Researcher: A methionine lies among glutamates at this site on a FadR/GntR family transcriptional regulator from Sutterella wadsworthensis.

The target sequence is: VLVQTAYLSNILKVVGPLVTTITPQILLNLFDFRLAIEPYGAAQAAKLATEEEIKTLQEILEVQKTAVENNQMSEEMSFEFHLRLMQASHNEVIATVSLFLSELQRQSRHLTLWNKERREDAYCEHKKVFEAIKNHDSELAFQIMKNHLLEAKEQLPRE

The starting 65-residue minibinder is: SPLEELAERIRSRIANYKQVAEQVKEKAKKAPEEERERLEEAYRRLLSWIAEREEELEVVEEALQ

In silico complex, binder last:
Amino acid sequence: VLVQTAYLSNILKVVGPLVTTITPQILLNLFDFRLAIEPYGAAQAAKLATEEEIKTLQEILEVQKTAVENNQMSEEMSFEFHLRLMQASHNEVIATVSLFLSELQRQSRHLTLWNKERREDAYCEHKKVFEAIKNHDSELAFQIMKNHLLEAKEQLPRE
Amino acid sequence: SPLEELAERIRSRIANYKQVAEQVKEKAKKAPEEERERLEEAYRRLLSWIAEREEELEVVEEALQ
Repeated sequence: VLVQTAYLSNILKVVGPLVTTITPQILLNLFDFRLAIEPYGAAQAAKLATEEEIKTLQEILEVQKTAVENNQMSEEMSFEFHLRLMQASHNEVIATVSLFLSELQRQSRHLTLWNKERREDAYCEHKKVFEAIKNHDSELAFQIMKNHLLEAKEQLPRE
Repeated sequence: SPLEELAERIRSRIANYKQVAEQVKEKAKKAPEEERERLEEAYRRLLSWIAEREEELEVVEEALQ
């Protein structure tokens, strides 16, 4: 509880002031950073994820699938999937930065409203990454995550 | 304030998770046995996430005092 409180307090100090200043360009720059880090994190997760972590990722996917099937917003499940995947890389720096980035993305989701088709595509892309991780195919996990982030970046507003 | 906005987002997240939890529970009741175990685990995971968010909300609300 005390450690969680300290992390939450620090995140609130950073994220709170940024909410009103996040622009489409900042969001594009955020995705460039994610492209540099998350494909590597996915490759590491394919090598290092525990059985419990794989089970957690599968559970997130089931939640996301259900939300998509019922035409409900699934963006929160997408943020959770990426965060837990980066934690499964067992790189503490990646995991910590990903926690911060996850909160920034949640604060800016109004700029990236998804339609039903995009929600379905995102689920399918996450499932492909998950299958590569489950099969311990680190190179495939890298490539699928990279392609997923490139597709997601294409959906962001320009200017 | 930024903290008030965060509290409201946490509440919205809890509400969304609760809605999805009910749907996962109902889907599990109708699922073939092969799928049912995974869906029940997903339901329990959602309940855990809700509890975590409720704890976070309490911390944020205390900070707003």

Modeller: All structures and binding changes here are computed from predicted interfaces, not measured. Each trial alters the current lead, initially the starting binder, which has no reliable placement on the target.

Researcher: Do p.Leu3Arg, p.Asn16Arg and p.Glu35Arg together help or harm predicted binding?

Modeller: They harm it. The binder gains positive charge, but neither version docks convincingly, so contacts cannot explain the predicted loss.

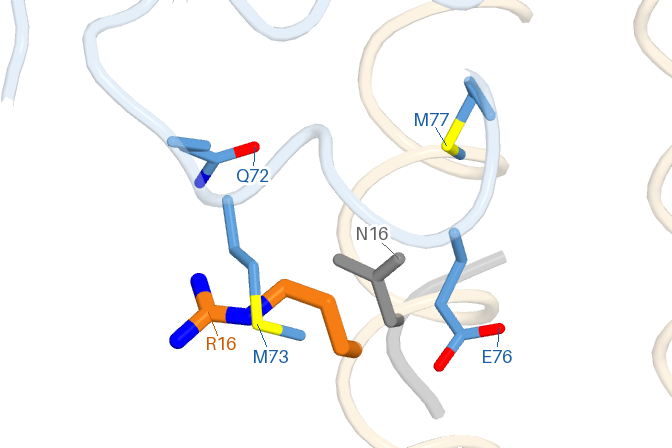
Binder p.Asn16Arg, old side chain gray and new orange, with target Gln72, Met73, Glu76 and Met77 in blue. Here and below, any dashes link polar atoms that lie close in one sampled model; the text goes by what most predictions agree on, which may be fewer bonds.

Researcher: With p.Glu5Arg, p.Gln23Leu and p.Lys27Pro, does the binder become less sticky?

Modeller: Yes, it is predicted to be less sticky. Proline may disturb the first helix, though there is no dependable pose to consult.

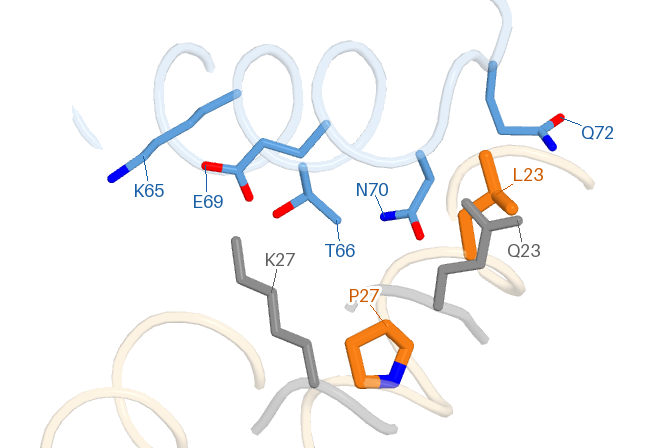
Binder p.Gln23Leu and p.Lys27Pro with target Thr66, Glu69 and Asn70.

Researcher: Are p.Arg9Glu, p.Glu35Lys and p.Leu46Tyr favourable or unfavourable?

Modeller: Unfavourable, the prediction says. Two charges reverse and the second helix gains an aromatic ring, while placement stays uncertain.

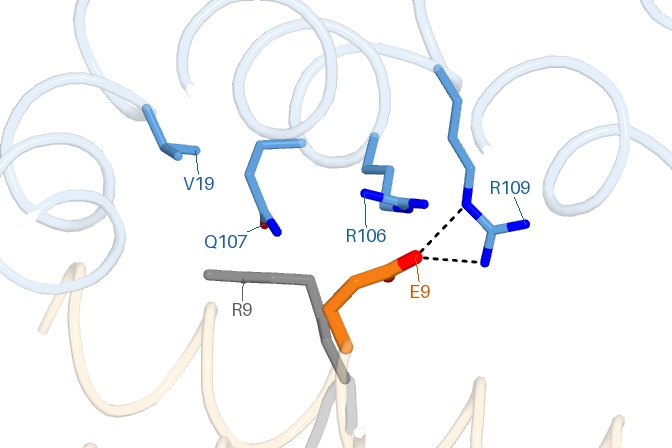
Binder p.Arg9Glu with target Arg106, Gln107 and Arg109.

Researcher: How do p.Arg45Asn, p.Leu46Val and p.Val59Pro affect the favourability of binding?

Modeller: Computed favourability goes down. All three newcomers suit a helix less well, which might weaken the second helix. No trustworthy pose emerges.

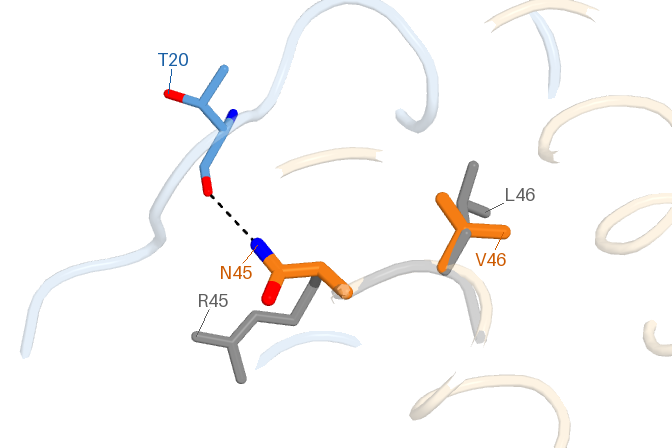
Binder p.Arg45Asn and p.Leu46Val with target Thr20, the old binder laid onto the new pose.

Researcher: Would p.Arg38Gln, p.Arg45Asn and p.Glu55Trp disrupt binding?

Modeller: Yes, modelled binding weakens. Losing two arginines may be costly against an acidic surface, but the docking is too uncertain to tell.

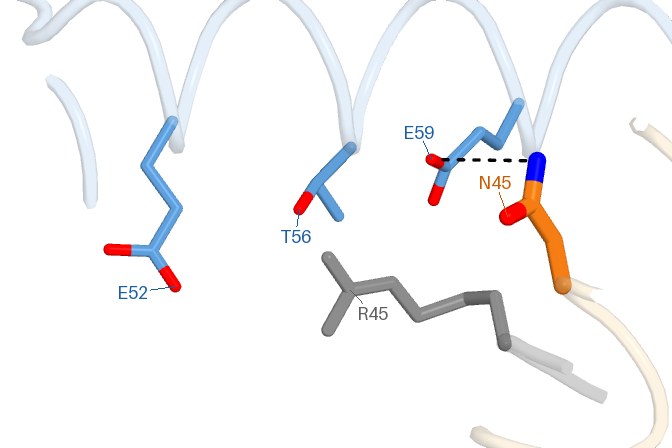
Binder p.Arg45Asn with target Glu52, Thr56 and Glu59.

Researcher: Does p.Val20Ala tend to improve or spoil binding?

Modeller: It greatly improves predicted binding and becomes the current lead. A credible pose appears, with Ala20 on the binder's first helix grazing target Val63. Alanine favours helices and may ease the fit in this particular sequence; so light a contact hardly explains the gain.

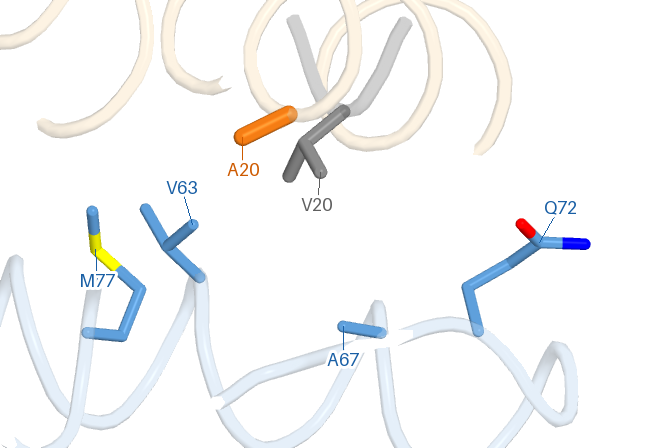
Binder p.Val20Ala with target Val63, Ala67, Gln72 and Met77.

Researcher: Do p.Arg38Asn, p.Glu41Lys and p.Glu56Arg help or harm?

Modeller: They harm predicted binding severely, and the pose becomes unreliable. On the current lead's second helix, Arg38 forms a salt bridge with target Glu62, Glu41 forms one with target Lys55, and Glu56 brushes target Thr5 and Leu8. Removing both bridges plausibly contributes.

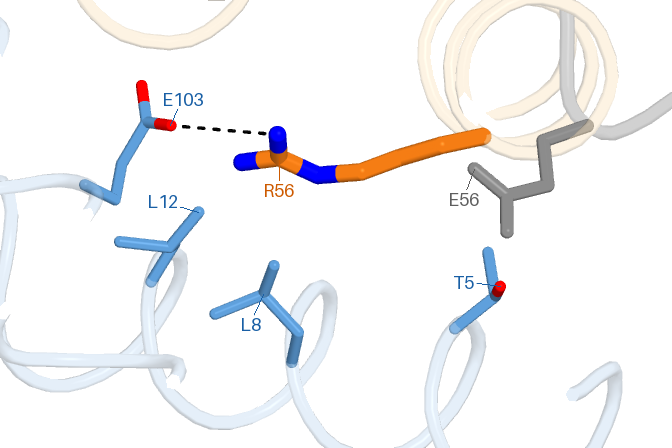
Binder p.Glu56Arg with target Thr5, Leu8, Leu12 and Glu103.

Researcher: Is the binder less sticky with p.Leu6Asp, p.Glu41Leu and p.Ala42Ser?

Modeller: Yes, far less in the prediction, with no settled placement. Binder Leu6 rests against target Leu12, a greasy neighbour ill suited to aspartate. The bridge to target Lys55 also goes, and binder position 42 turns polar beside target Glu59. Any of these could matter.

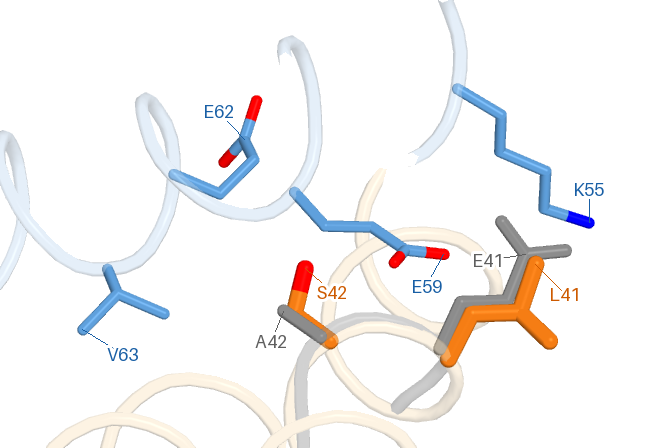
Binder p.Ala42Ser and p.Glu41Leu, laid onto the earlier pose, with target Lys55, Glu59 and Glu62.

Researcher: Are p.Pro2Glu, p.Asn16His and p.Gln19Ile favourable or unfavourable?

Modeller: Favourable by prediction, and all three carry forward. Binder Glu2 meets target Lys13, where proline has no steady partner, and His16 keeps asparagine's contact with target Glu76. Binder Ile19 gives up a hydrogen bond to target Gln72, while Leu6 gains target Leu8. The added contacts may outweigh that lost bond.

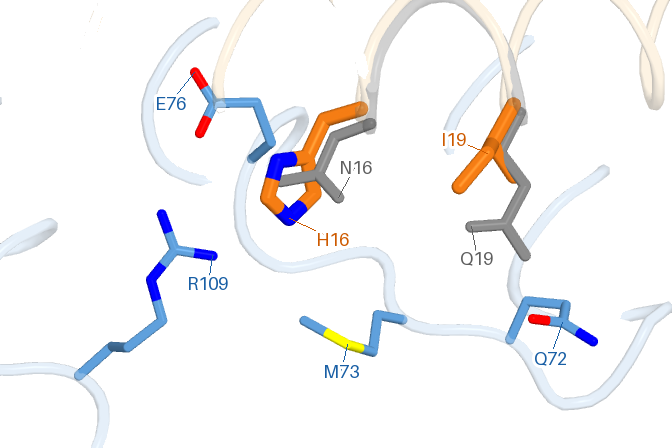
Binder p.Asn16His and p.Gln19Ile with target Gln72, Met73 and Glu76.

Researcher: How does favourability respond to p.Ala20Val, p.Glu41Asn and p.Leu46Ala?

Modeller: It goes up in the model, making this the current lead. The pose shifts, and the restored binder Val20 nestles against target Ala67, Gln72 and Met77. Binder Asn41 meets target Glu59 without glutamate's repulsion, and Ala46 only skims target Val63, which leucine presses against. Binder His16 also gains a hydrogen bond to the target's Met73 backbone, though Leu6 loses some packing. The best size at position 20 apparently depends on the surrounding sequence and pose.

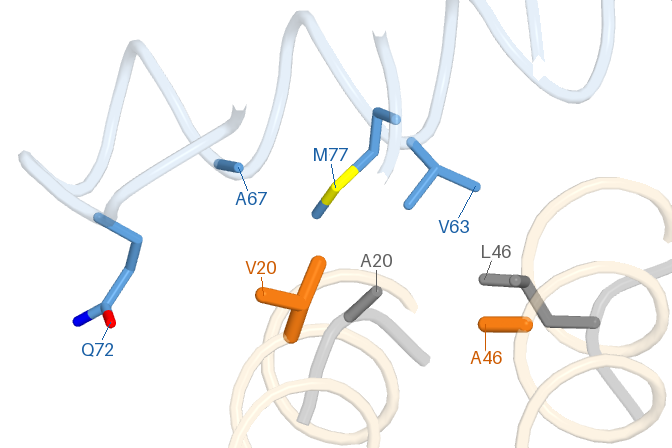
Binder p.Ala20Val and p.Leu46Ala with target Val63, Ala67, Gln72 and Met77.

Researcher: Would p.His16Ser, p.Asn41His and p.Ala42Phe disrupt binding?

Modeller: Yes, predicted binding falls sharply, leaving no convincing pose. Serine may be too short to reach the target's Met73 backbone, and larger rings may crowd target Glu59 and Glu62, where binder Asn41 and Ala42 sit.

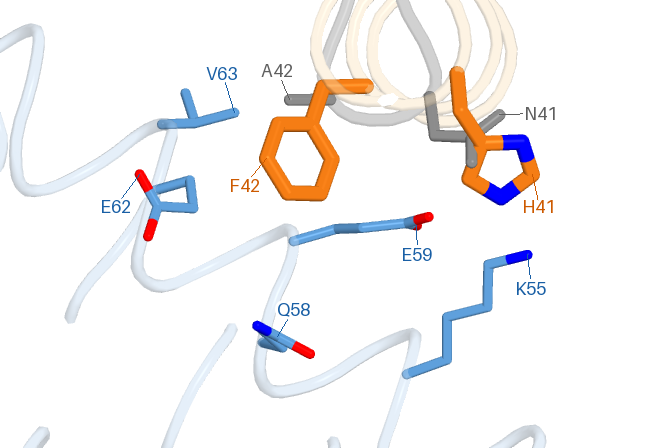
Binder p.Ala42Phe and p.Asn41His with target Gln58, Glu59, Glu62 and Val63.

Researcher: Do p.Val20Phe, p.Lys27Tyr and p.Trp49Arg improve or spoil binding?

Modeller: They are expected to spoil it badly, and placement becomes uncertain. Binder Trp49 covers target Ile60, Val63, Met77 and Glu80, a largely nonpolar patch that probably suits arginine poorly. Phenylalanine may overfill binder Val20's space, and tyrosine cannot keep Lys27's salt bridges to target Glu62 and Glu69.

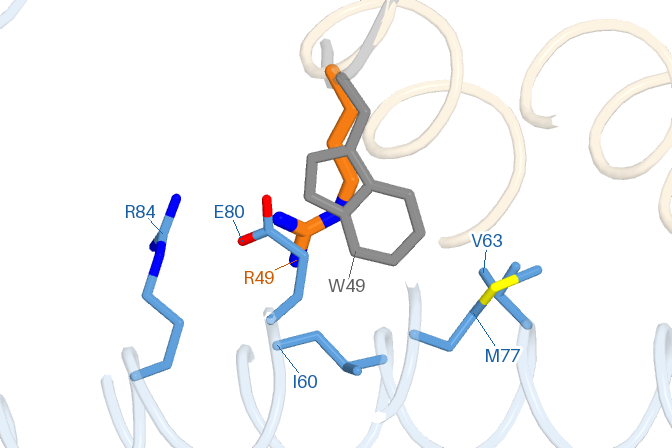
Binder p.Trp49Arg, laid onto the earlier pose, with target Ile60, Val63, Met77 and Glu80.

Researcher: Do p.Ile19Gln, p.Leu39Ala and p.Ala42Gly help or harm?

Modeller: They harm computed binding greatly. Binder Gln19 lies closer against target Gln72, but shrinking positions 39 and 42 loosens their contact with target Glu62, which also loses its bridge to binder Arg38. Glycine may additionally destabilise the helix.

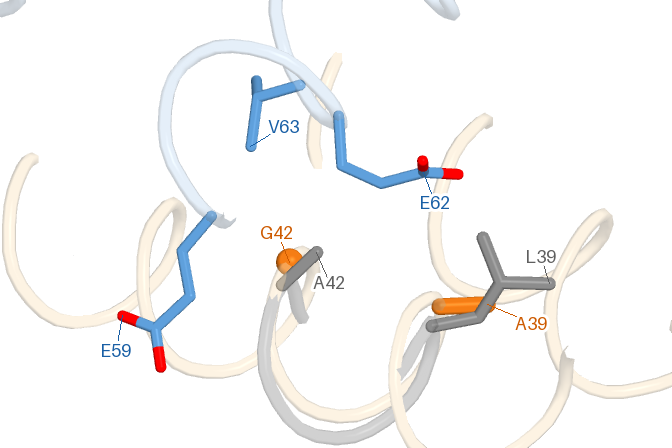
Binder p.Ala42Gly and p.Leu39Ala with target Glu59, Glu62 and Val63.

Researcher: With p.Arg13His, p.Lys27Tyr and p.Arg38Tyr, is the binder less sticky?

Modeller: Yes, much less as modelled, and it no longer docks reliably. Binder Arg13 pairs with target Glu76, Lys27 with target Glu62 and Glu69, and Arg38 with target Glu62. Removing these positive charges together probably costs the match to this acidic face.

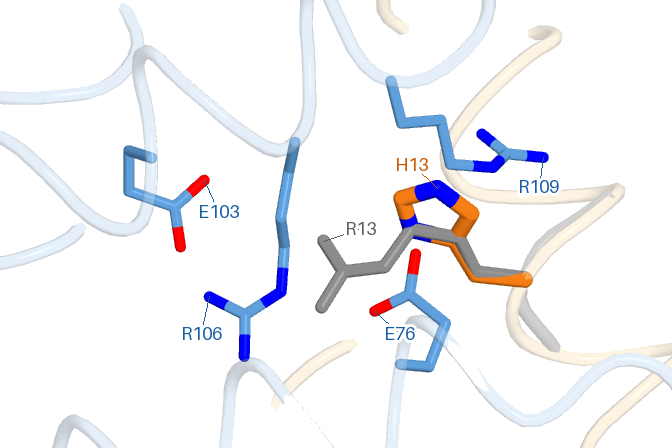
Binder p.Arg13His, laid onto the earlier pose, with target Glu76, Glu103 and Arg106.

Researcher: Are p.Arg13Asn, p.Ile19Lys and p.Lys27Leu favourable or unfavourable?

Modeller: Strongly unfavourable in the prediction. Binder Asn13 hydrogen-bonds to target Glu76 and Arg109, Lys19 bonds to target Gln72, and Leu27 leans on target Thr66. These seem poor compensation for the salt bridges from positions 13 and 27, and binder Tyr17 also loses its hydrogen bond to target Glu76.

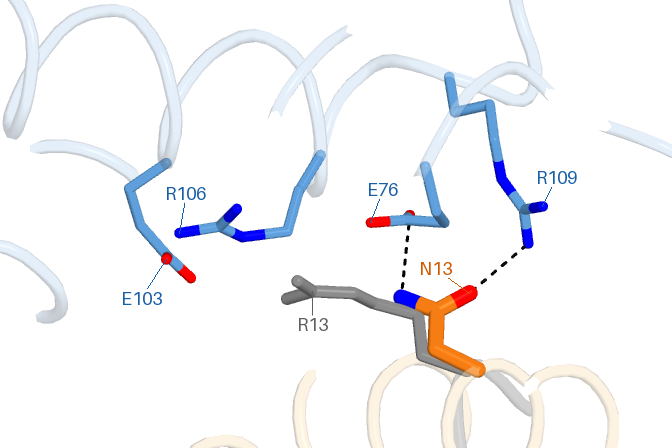
Binder p.Arg13Asn with target Glu76, Arg106 and Arg109.

Researcher: How does p.Glu52Leu affect favourability?

Modeller: Predicted favourability goes down. Binder Glu52 sits near the like-charged target Glu80, whereas leucine removes that repulsion and touches target Leu8. That sounds helpful, so the local contacts don't explain the result. Binder Arg53 does approach target Arg106, possibly adding a different repulsion.

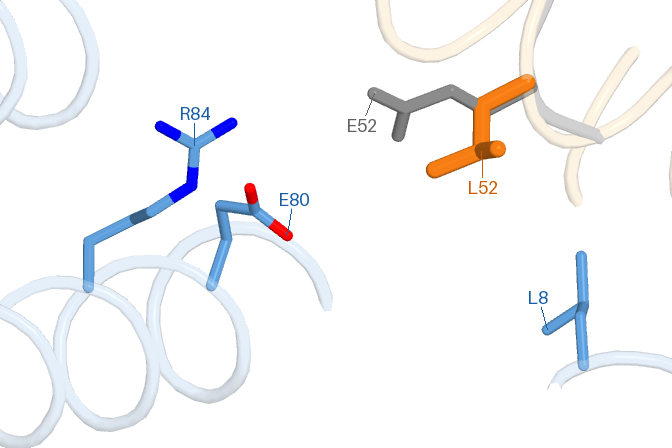
Binder p.Glu52Leu with target Leu8, Glu80 and Arg84.

Researcher: Would p.Arg38Gln, p.Leu39Lys and p.Ala42Thr disrupt binding?

Modeller: Yes, modelled binding suffers heavily. The salt bridge to target Glu62 passes from binder position 38 to Lys39, Thr42 presses against target Glu62 and Val63, and binder Asn41 loses target Glu59. Even with new bridges to target Glu103 the design fares poorly, suggesting that fit matters alongside charge pairing.

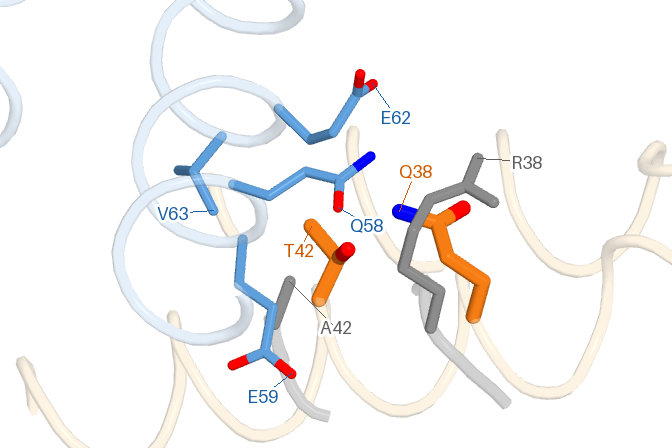
Binder p.Ala42Thr and p.Arg38Gln with target Gln58, Glu59, Glu62 and Val63.

Researcher: Does p.Leu39Ala alone improve or spoil binding?

Modeller: It spoils predicted binding. Binder Leu39 lies against target Glu62, while alanine makes no lasting contact, so that packing appears useful. The loss is smaller than when p.Ile19Gln and p.Ala42Gly accompany it, implying that one or both add harm.

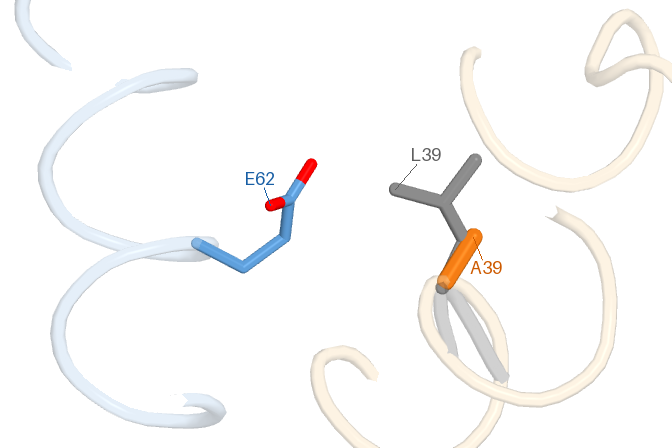
Binder p.Leu39Ala with target Glu62.

Researcher: Which design comes out best overall?

Modeller: The one carrying p.Pro2Glu, p.Asn16His, p.Gln19Ile, p.Glu41Asn and p.Leu46Ala, with position 20 back at valine. It has a confidently modelled interface and is predicted to bind far better than the start.

Its sequence is: SELEELAERIRSRIAHYKIVAEQVKEKAKKAPEEERERLENAYRRALSWIAEREEELEVVEEALQ

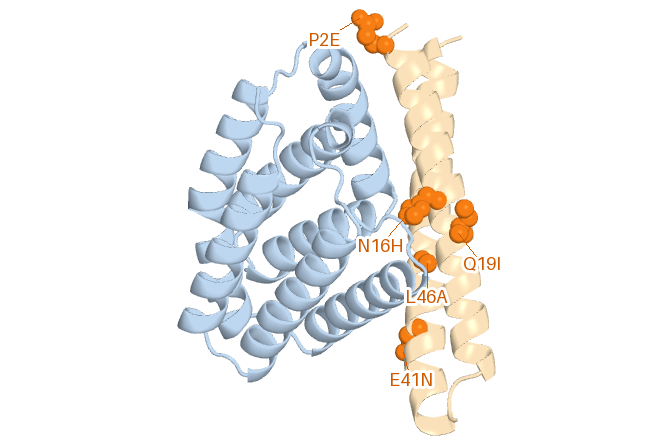
The final complex, target pale blue and binder pale orange, with side chains that differ from the start as orange spheres.

Researcher: What does this target want from a binder?

Modeller: The predictions favour a nonpolar centre ringed by positive charge. Binder Trp49 supplies a large aromatic ring and Val20 a compact hydrophobic group, both meeting target Met77. Around them, binder Arg13, Lys27, Arg38 and Arg45 pair with target Glu76, Glu69, Glu62 and Glu59, while binder His16 and Tyr17 add hydrogen bonds. On the binder's second helix, they favour leucine at 39, neutral asparagine at 41 and alanine at 42 and 46.

They disfavour stripping those positive charges, shortening binder Leu39, swapping Glu52 for leucine, putting charge at 6 or 49, or placing bulky rings at 20 or 42. Most of these preferences are inferred from grouped substitutions; only positions 20, 39 and 52 are tested alone.